The target is a DUF3846 domain-containing protein from Enterobacteriaceae, possibly just one domain of it.

Target sequence: MALLISADDRITRLSPLDLEGSRDNDGAFSLADMQQLVGGYIEAVKLNPVIVHENIRYCWLIINEEGKLLSLPVNKNATLLVKSVISPGDYIVGNALMLEETEFQ

Starting minibinder: MDRREILSRELDFAERQVRQGEFHGDYRALKRRLVDALLEAGISPEEARAAIRAFRRVARRPPDEITEEDAEAFLAASRRLRRKHLGE

All structures and binding effects here are predicted by computer, not measured.

What does V35I, in the binder's second helix, do to the starting design?

Computed binding goes down. V35 rests against the target's L69, but with isoleucine the binder has no reliable modelled placement. The extra carbon may crowd a snug fit. The starting design remains the reference, the best so far, on which each trial builds.

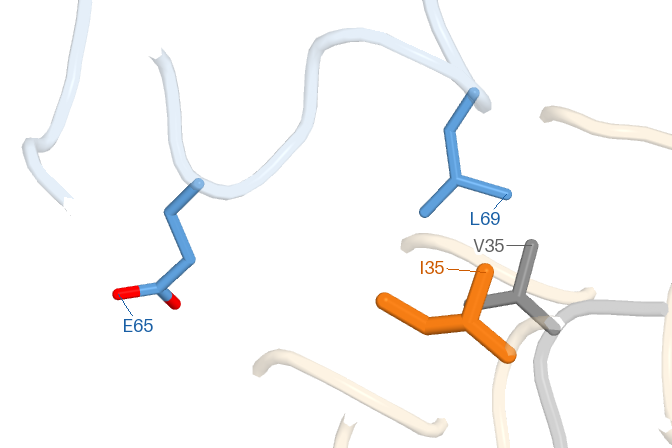
V35I near target E65 and L69, with the old side chain gray, the new one orange and target residues blue. Only one of the repeated predictions is pictured each time, with dashes for its possible hydrogen bonds; the text counts only contacts that most of the models share.

How does the binder fare with V35A and R49K together?

The pair brings a predicted loss. V35 touches target L69, while R49, in the third helix, lies along target E66, L69 and L70. Both replacements are shorter and may cover less of this surface, but the new complex is too uncertain to show that, and neither change can be blamed alone.

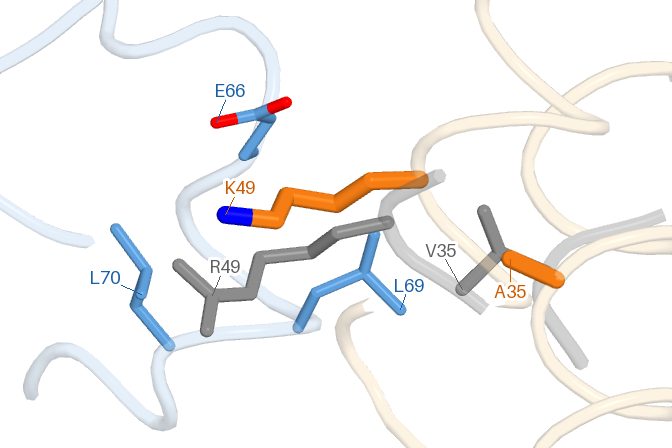
V35A and R49K with target E66, L69 and L70.

What happens with R49N by itself?

Computed binding falls, and the binder's position becomes uncertain. Arginine offers a long, partly greasy stem to target L69 and L70 and a positive charge near E66. Short, neutral asparagine probably supplies neither.

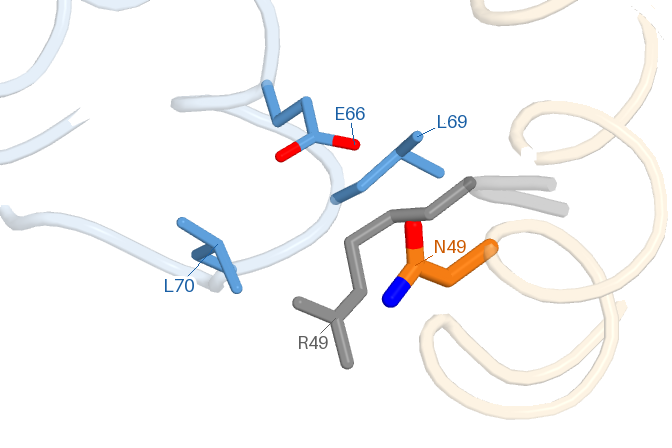
R49N with target E66, L69 and L70.

What comes of R53Q and R56K, both in the third helix?

The result is a predicted loss. In the reference, R53 leans on target Y41 and forms a salt bridge with E66, while R56 lies against E65 and pairs with its charge. Glutamine is neutral, and lysine lacks arginine's broad hydrogen-bonding tip. Either could matter, and no dependable arrangement emerges to tell them apart.

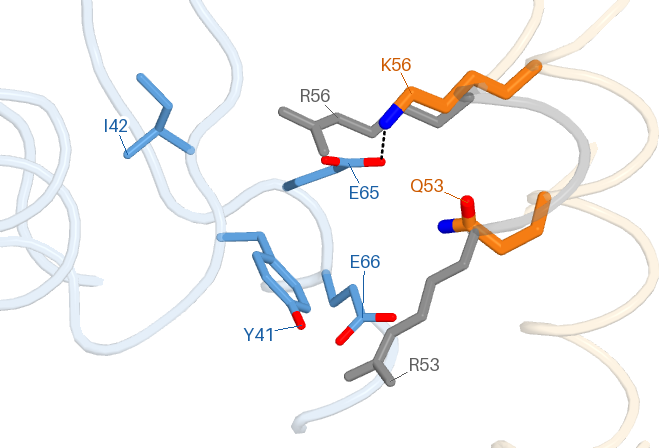
R53Q and R56K with target Y41, I42, E65 and E66.

And R53N on its own?

Computed binding drops, again without a trustworthy model of the complex. Asparagine cannot form a salt bridge with target E66 and may not reach Y41, which suggests that this position needs length, positive charge or both.

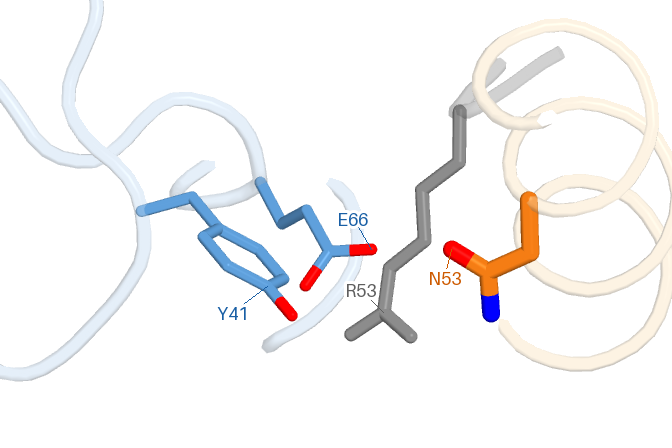
R53N with target Y41 and E66.

How does I52L, in the same helix, turn out?

It gives a predicted loss, so the starting design is still the reference. I52 sits against target L69, whereas the leucine version cannot be placed with confidence. The two side chains are equally large and similarly greasy, so the difference may lie in where they branch.

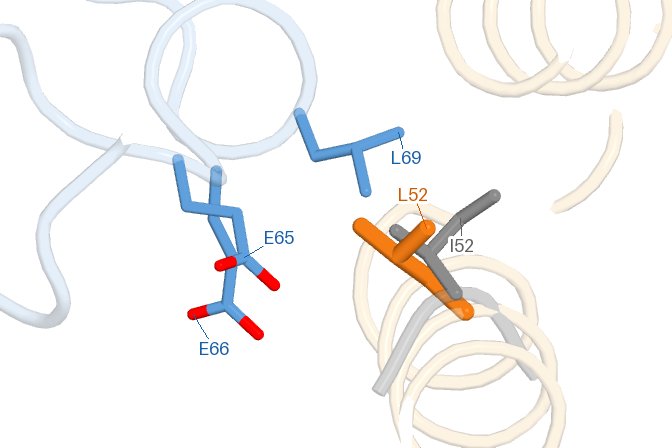
I52L with target E65, E66 and L69.

What about the binder changes I43V and I52M together?

Computed binding rises sharply, and this design becomes the reference. Binder position 43 lies in a loop and has no lasting target contact with either side chain. M52 meets target L69, as isoleucine did. Flexible, unbranched methionine may mould to L69 better than isoleucine or leucine, but neither change is tested alone, so the gain belongs to the pair.

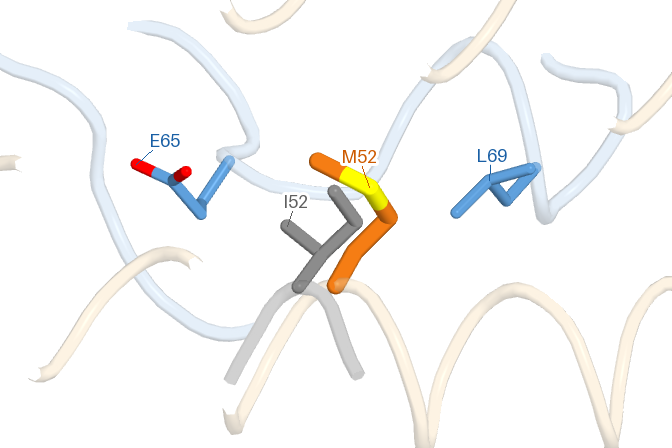
I52M with target E65 and L69.

Where does R56T leave this reference?

There is a large predicted loss. R56 lies against target E65, which the shorter threonine only grazes. Binder Y27 also loses its hydrogen bond to E65, and the salt bridges to target E43 and D90 pass from R28 to R32. Arginine's reach may help hold the surrounding polar network in place.

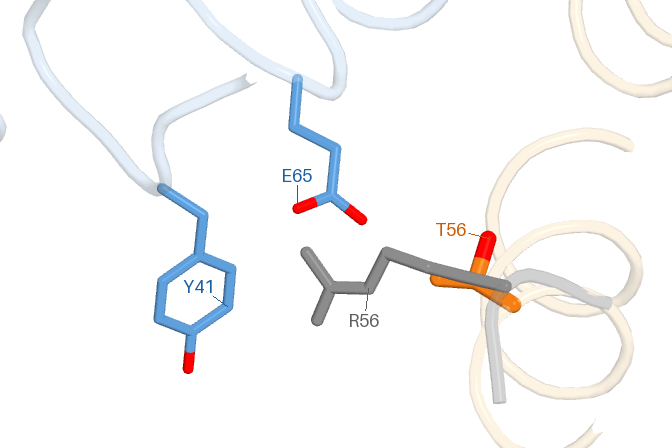
R56T with target Y41 and E65.

What is the effect of D2S, near the binder's N-terminus?

Computed binding stays about level, and the change is not kept. Neither aspartate nor serine engages the target steadily from this loop, which probably explains why the charge matters little.

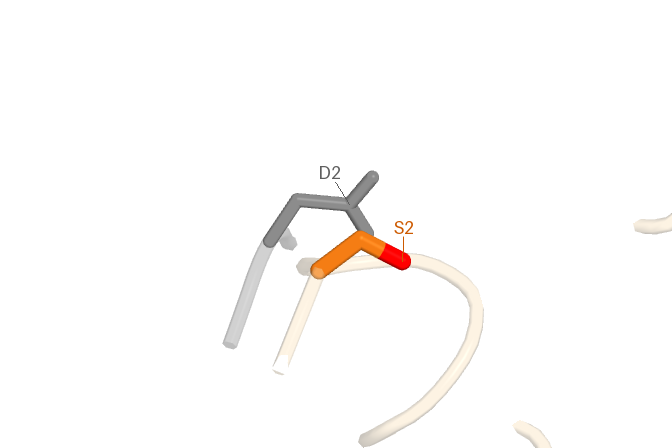
D2S, with no target residue close enough to draw.

What follows from R60A, in the third helix?

Computed binding goes down steeply. Neither R60 nor alanine holds a steady contact with the target, so the effect appears indirect. Binder R28 loses its salt bridge to target D90, A48 leaves L69 and R53 leaves Y41, although R56 gains a salt bridge with E65. R60 may support the helix's position or add general attraction to this acidic surface.

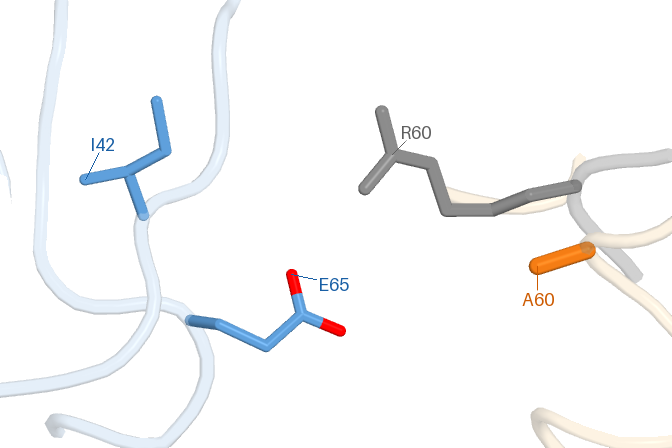
R60A with target I42 and E65.

How does R28Q, in the second helix, compare?

The predicted loss is large. R28 forms salt bridges with target E43 and D90 and a hydrogen bond to the backbone of Y91, whereas glutamine merely rests against E43. Binder R32 takes over the salt bridges, but K31 loses its own with target E65, A48 parts from L69, and binder D36 ends up near the like-charged D90. This acidic patch seems to need a positive charge at position 28 itself.

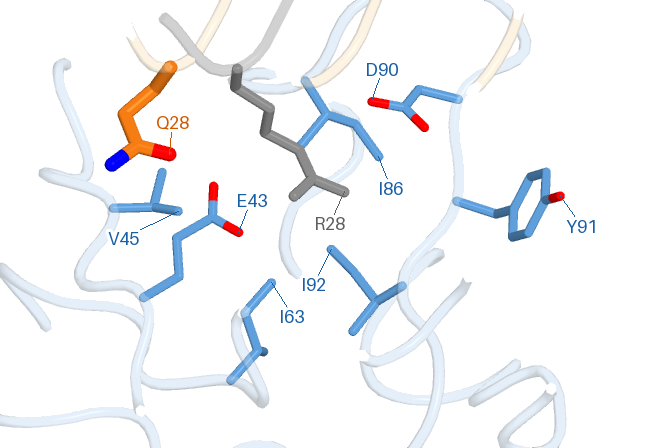
R28Q with target E43, V45, I63, I86, D90, Y91 and I92.

What happens with G21R, just after the first helix?

It yields a predicted gain and is carried into the reference. Neither glycine nor arginine at this loop position touches the target consistently, but binder R56 gains a salt bridge with target E65. That bridge also appears with R60A, so it is no guarantee of improvement. A stiffer loop or added positive charge might contribute.

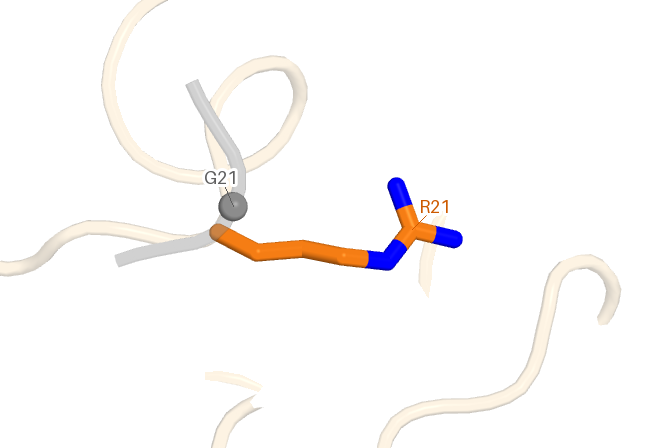
G21R, with no target residue near enough to show.

And Q20E, next door in the first helix?

Computed binding is essentially unchanged, and the reference keeps Q20. Neither side chain makes a lasting target contact, so the added negative charge presumably has little to act on.

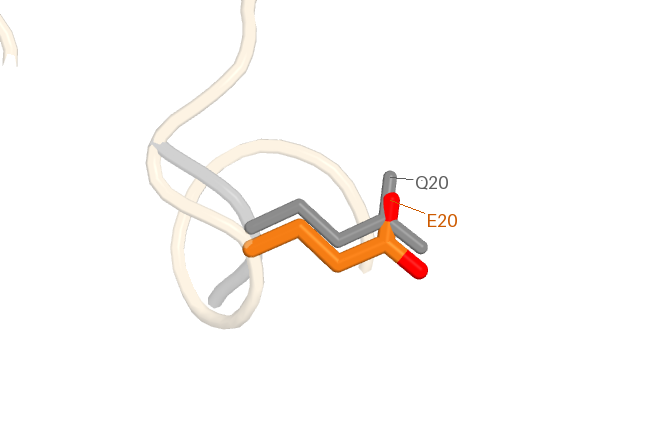
Q20E, with no target residue within drawing range.

What do K31R and R49M do in combination?

Together they cause a large predicted loss. In the second helix, R31 keeps lysine's salt bridges to target E43 and E65 and its hydrogen bond to the E65 backbone, and also presses against E65. M49 still touches target E66 and L69, but lacks arginine's contact with L70 and the salt bridge it makes to E66 in the reference.

Elsewhere, binder M52 leaves L69, while R28 and R32 lose hydrogen bonds to the backbones of target Y91 and G89, respectively. New contacts, from R28 to target E43 and V45 and a salt bridge from R32 to D90, do not compensate. Losing R49 is a plausible cause, given R49N, but K31R may share the responsibility.

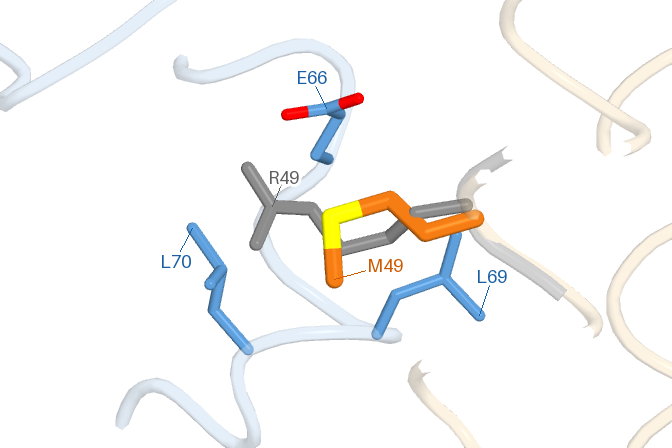
R49M with target E66, L69 and L70.

How does Y27W, in the second helix, fare?

Computed binding falls a long way. Y27 lies against target E65 and donates a hydrogen bond to it, while tryptophan hardly reaches that residue. The bulkier ring has no hydroxyl, and its own donor group is probably in the wrong place to substitute.

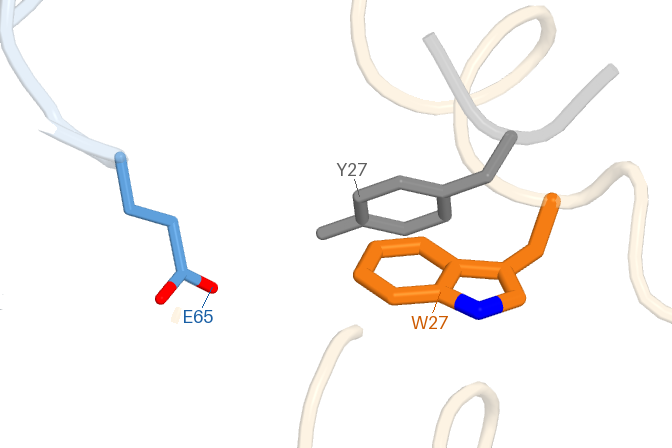
Y27W with target E65.

What comes of H85N, in the fourth helix?

Computed binding goes up, and the change joins the reference. Neither histidine nor asparagine has a steady contact with the target, so the contacts do not explain this gain.

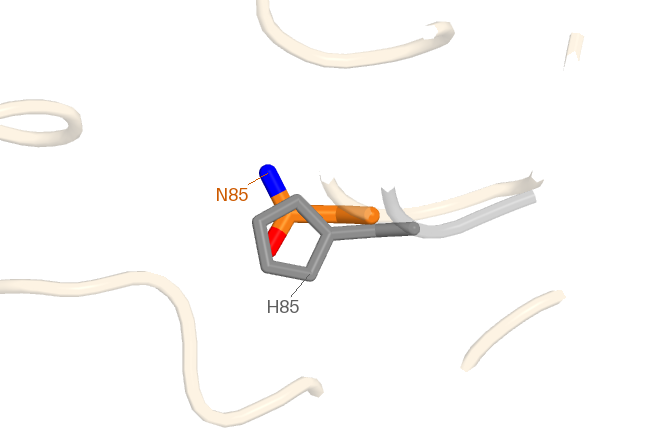
H85N, with no target residue close enough to draw.

What does L39R, in the second helix, do?

There is no clear predicted change, and L39 stays. Leucine touches target L69. Arginine preserves that contact, also lies against K68 and forms a hydrogen bond to Y91. The cost of burying a charge near the positive K68 may cancel what the added contacts offer.

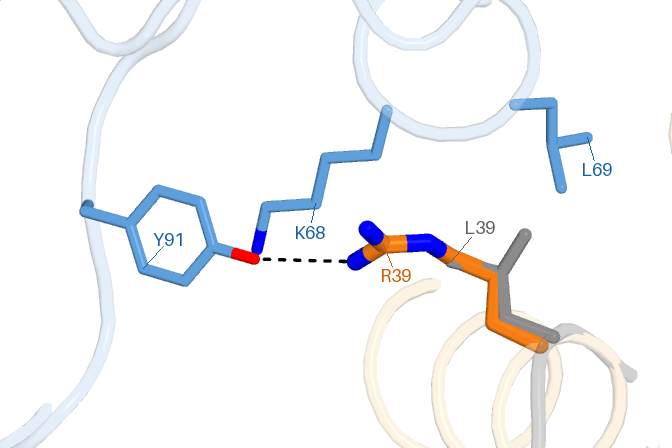
L39R with target K68, L69 and Y91.

Which design comes out best overall?

It is the one carrying G21R, I43V, I52M and H85N. It shows a large predicted gain over the start, and its interface is modelled with confidence.

Final sequence: MDRREILSRELDFAERQVRQREFHGDYRALKRRLVDALLEAGVSPEEARAAMRAFRRVARRPPDEITEEDAEAFLAASRRLRRKNLGE

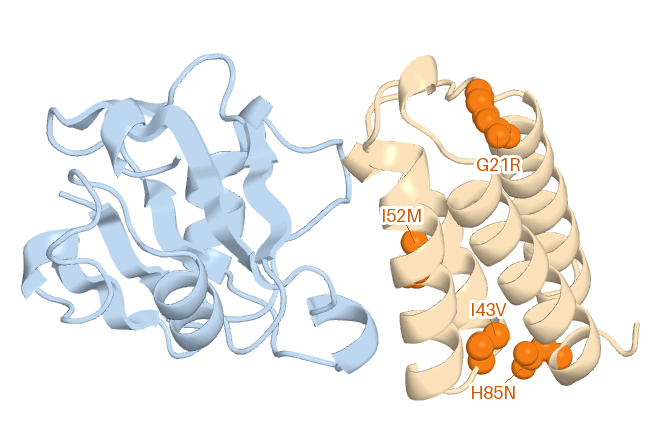
The final complex, with the target pale blue, the binder pale orange and side chains that differ from the start as orange spheres.

What does this target want from a binder?

The predictions favor a close-fitting nonpolar surface around target L69, supplied by binder V35, L39, A48, M52 and the stem of R49. Shape seems to count as much as greasiness: valine is preferred to isoleucine at 35, and methionine, alongside I43V, does best at 52. Position 39 also tolerates arginine.

They also favor long, positive side chains facing the target's acidic residues. Binder R28 pairs with E43 and D90, K31 with E43 and E65, R49 and R53 with E66, and R56 with E65. Binder Y27 adds a hydrogen bond to E65, and R32 bonds to the backbone of target P88 and G89.

The changes to avoid, by these predictions, are short or neutral replacements at binder positions 28, 49, 53 and 56, isoleucine at 35, leucine at 52 and tryptophan at 27. Positions without steady target contact deserve care too, since R60, R21 and N85 are all favored while D2S and Q20E make little computed difference.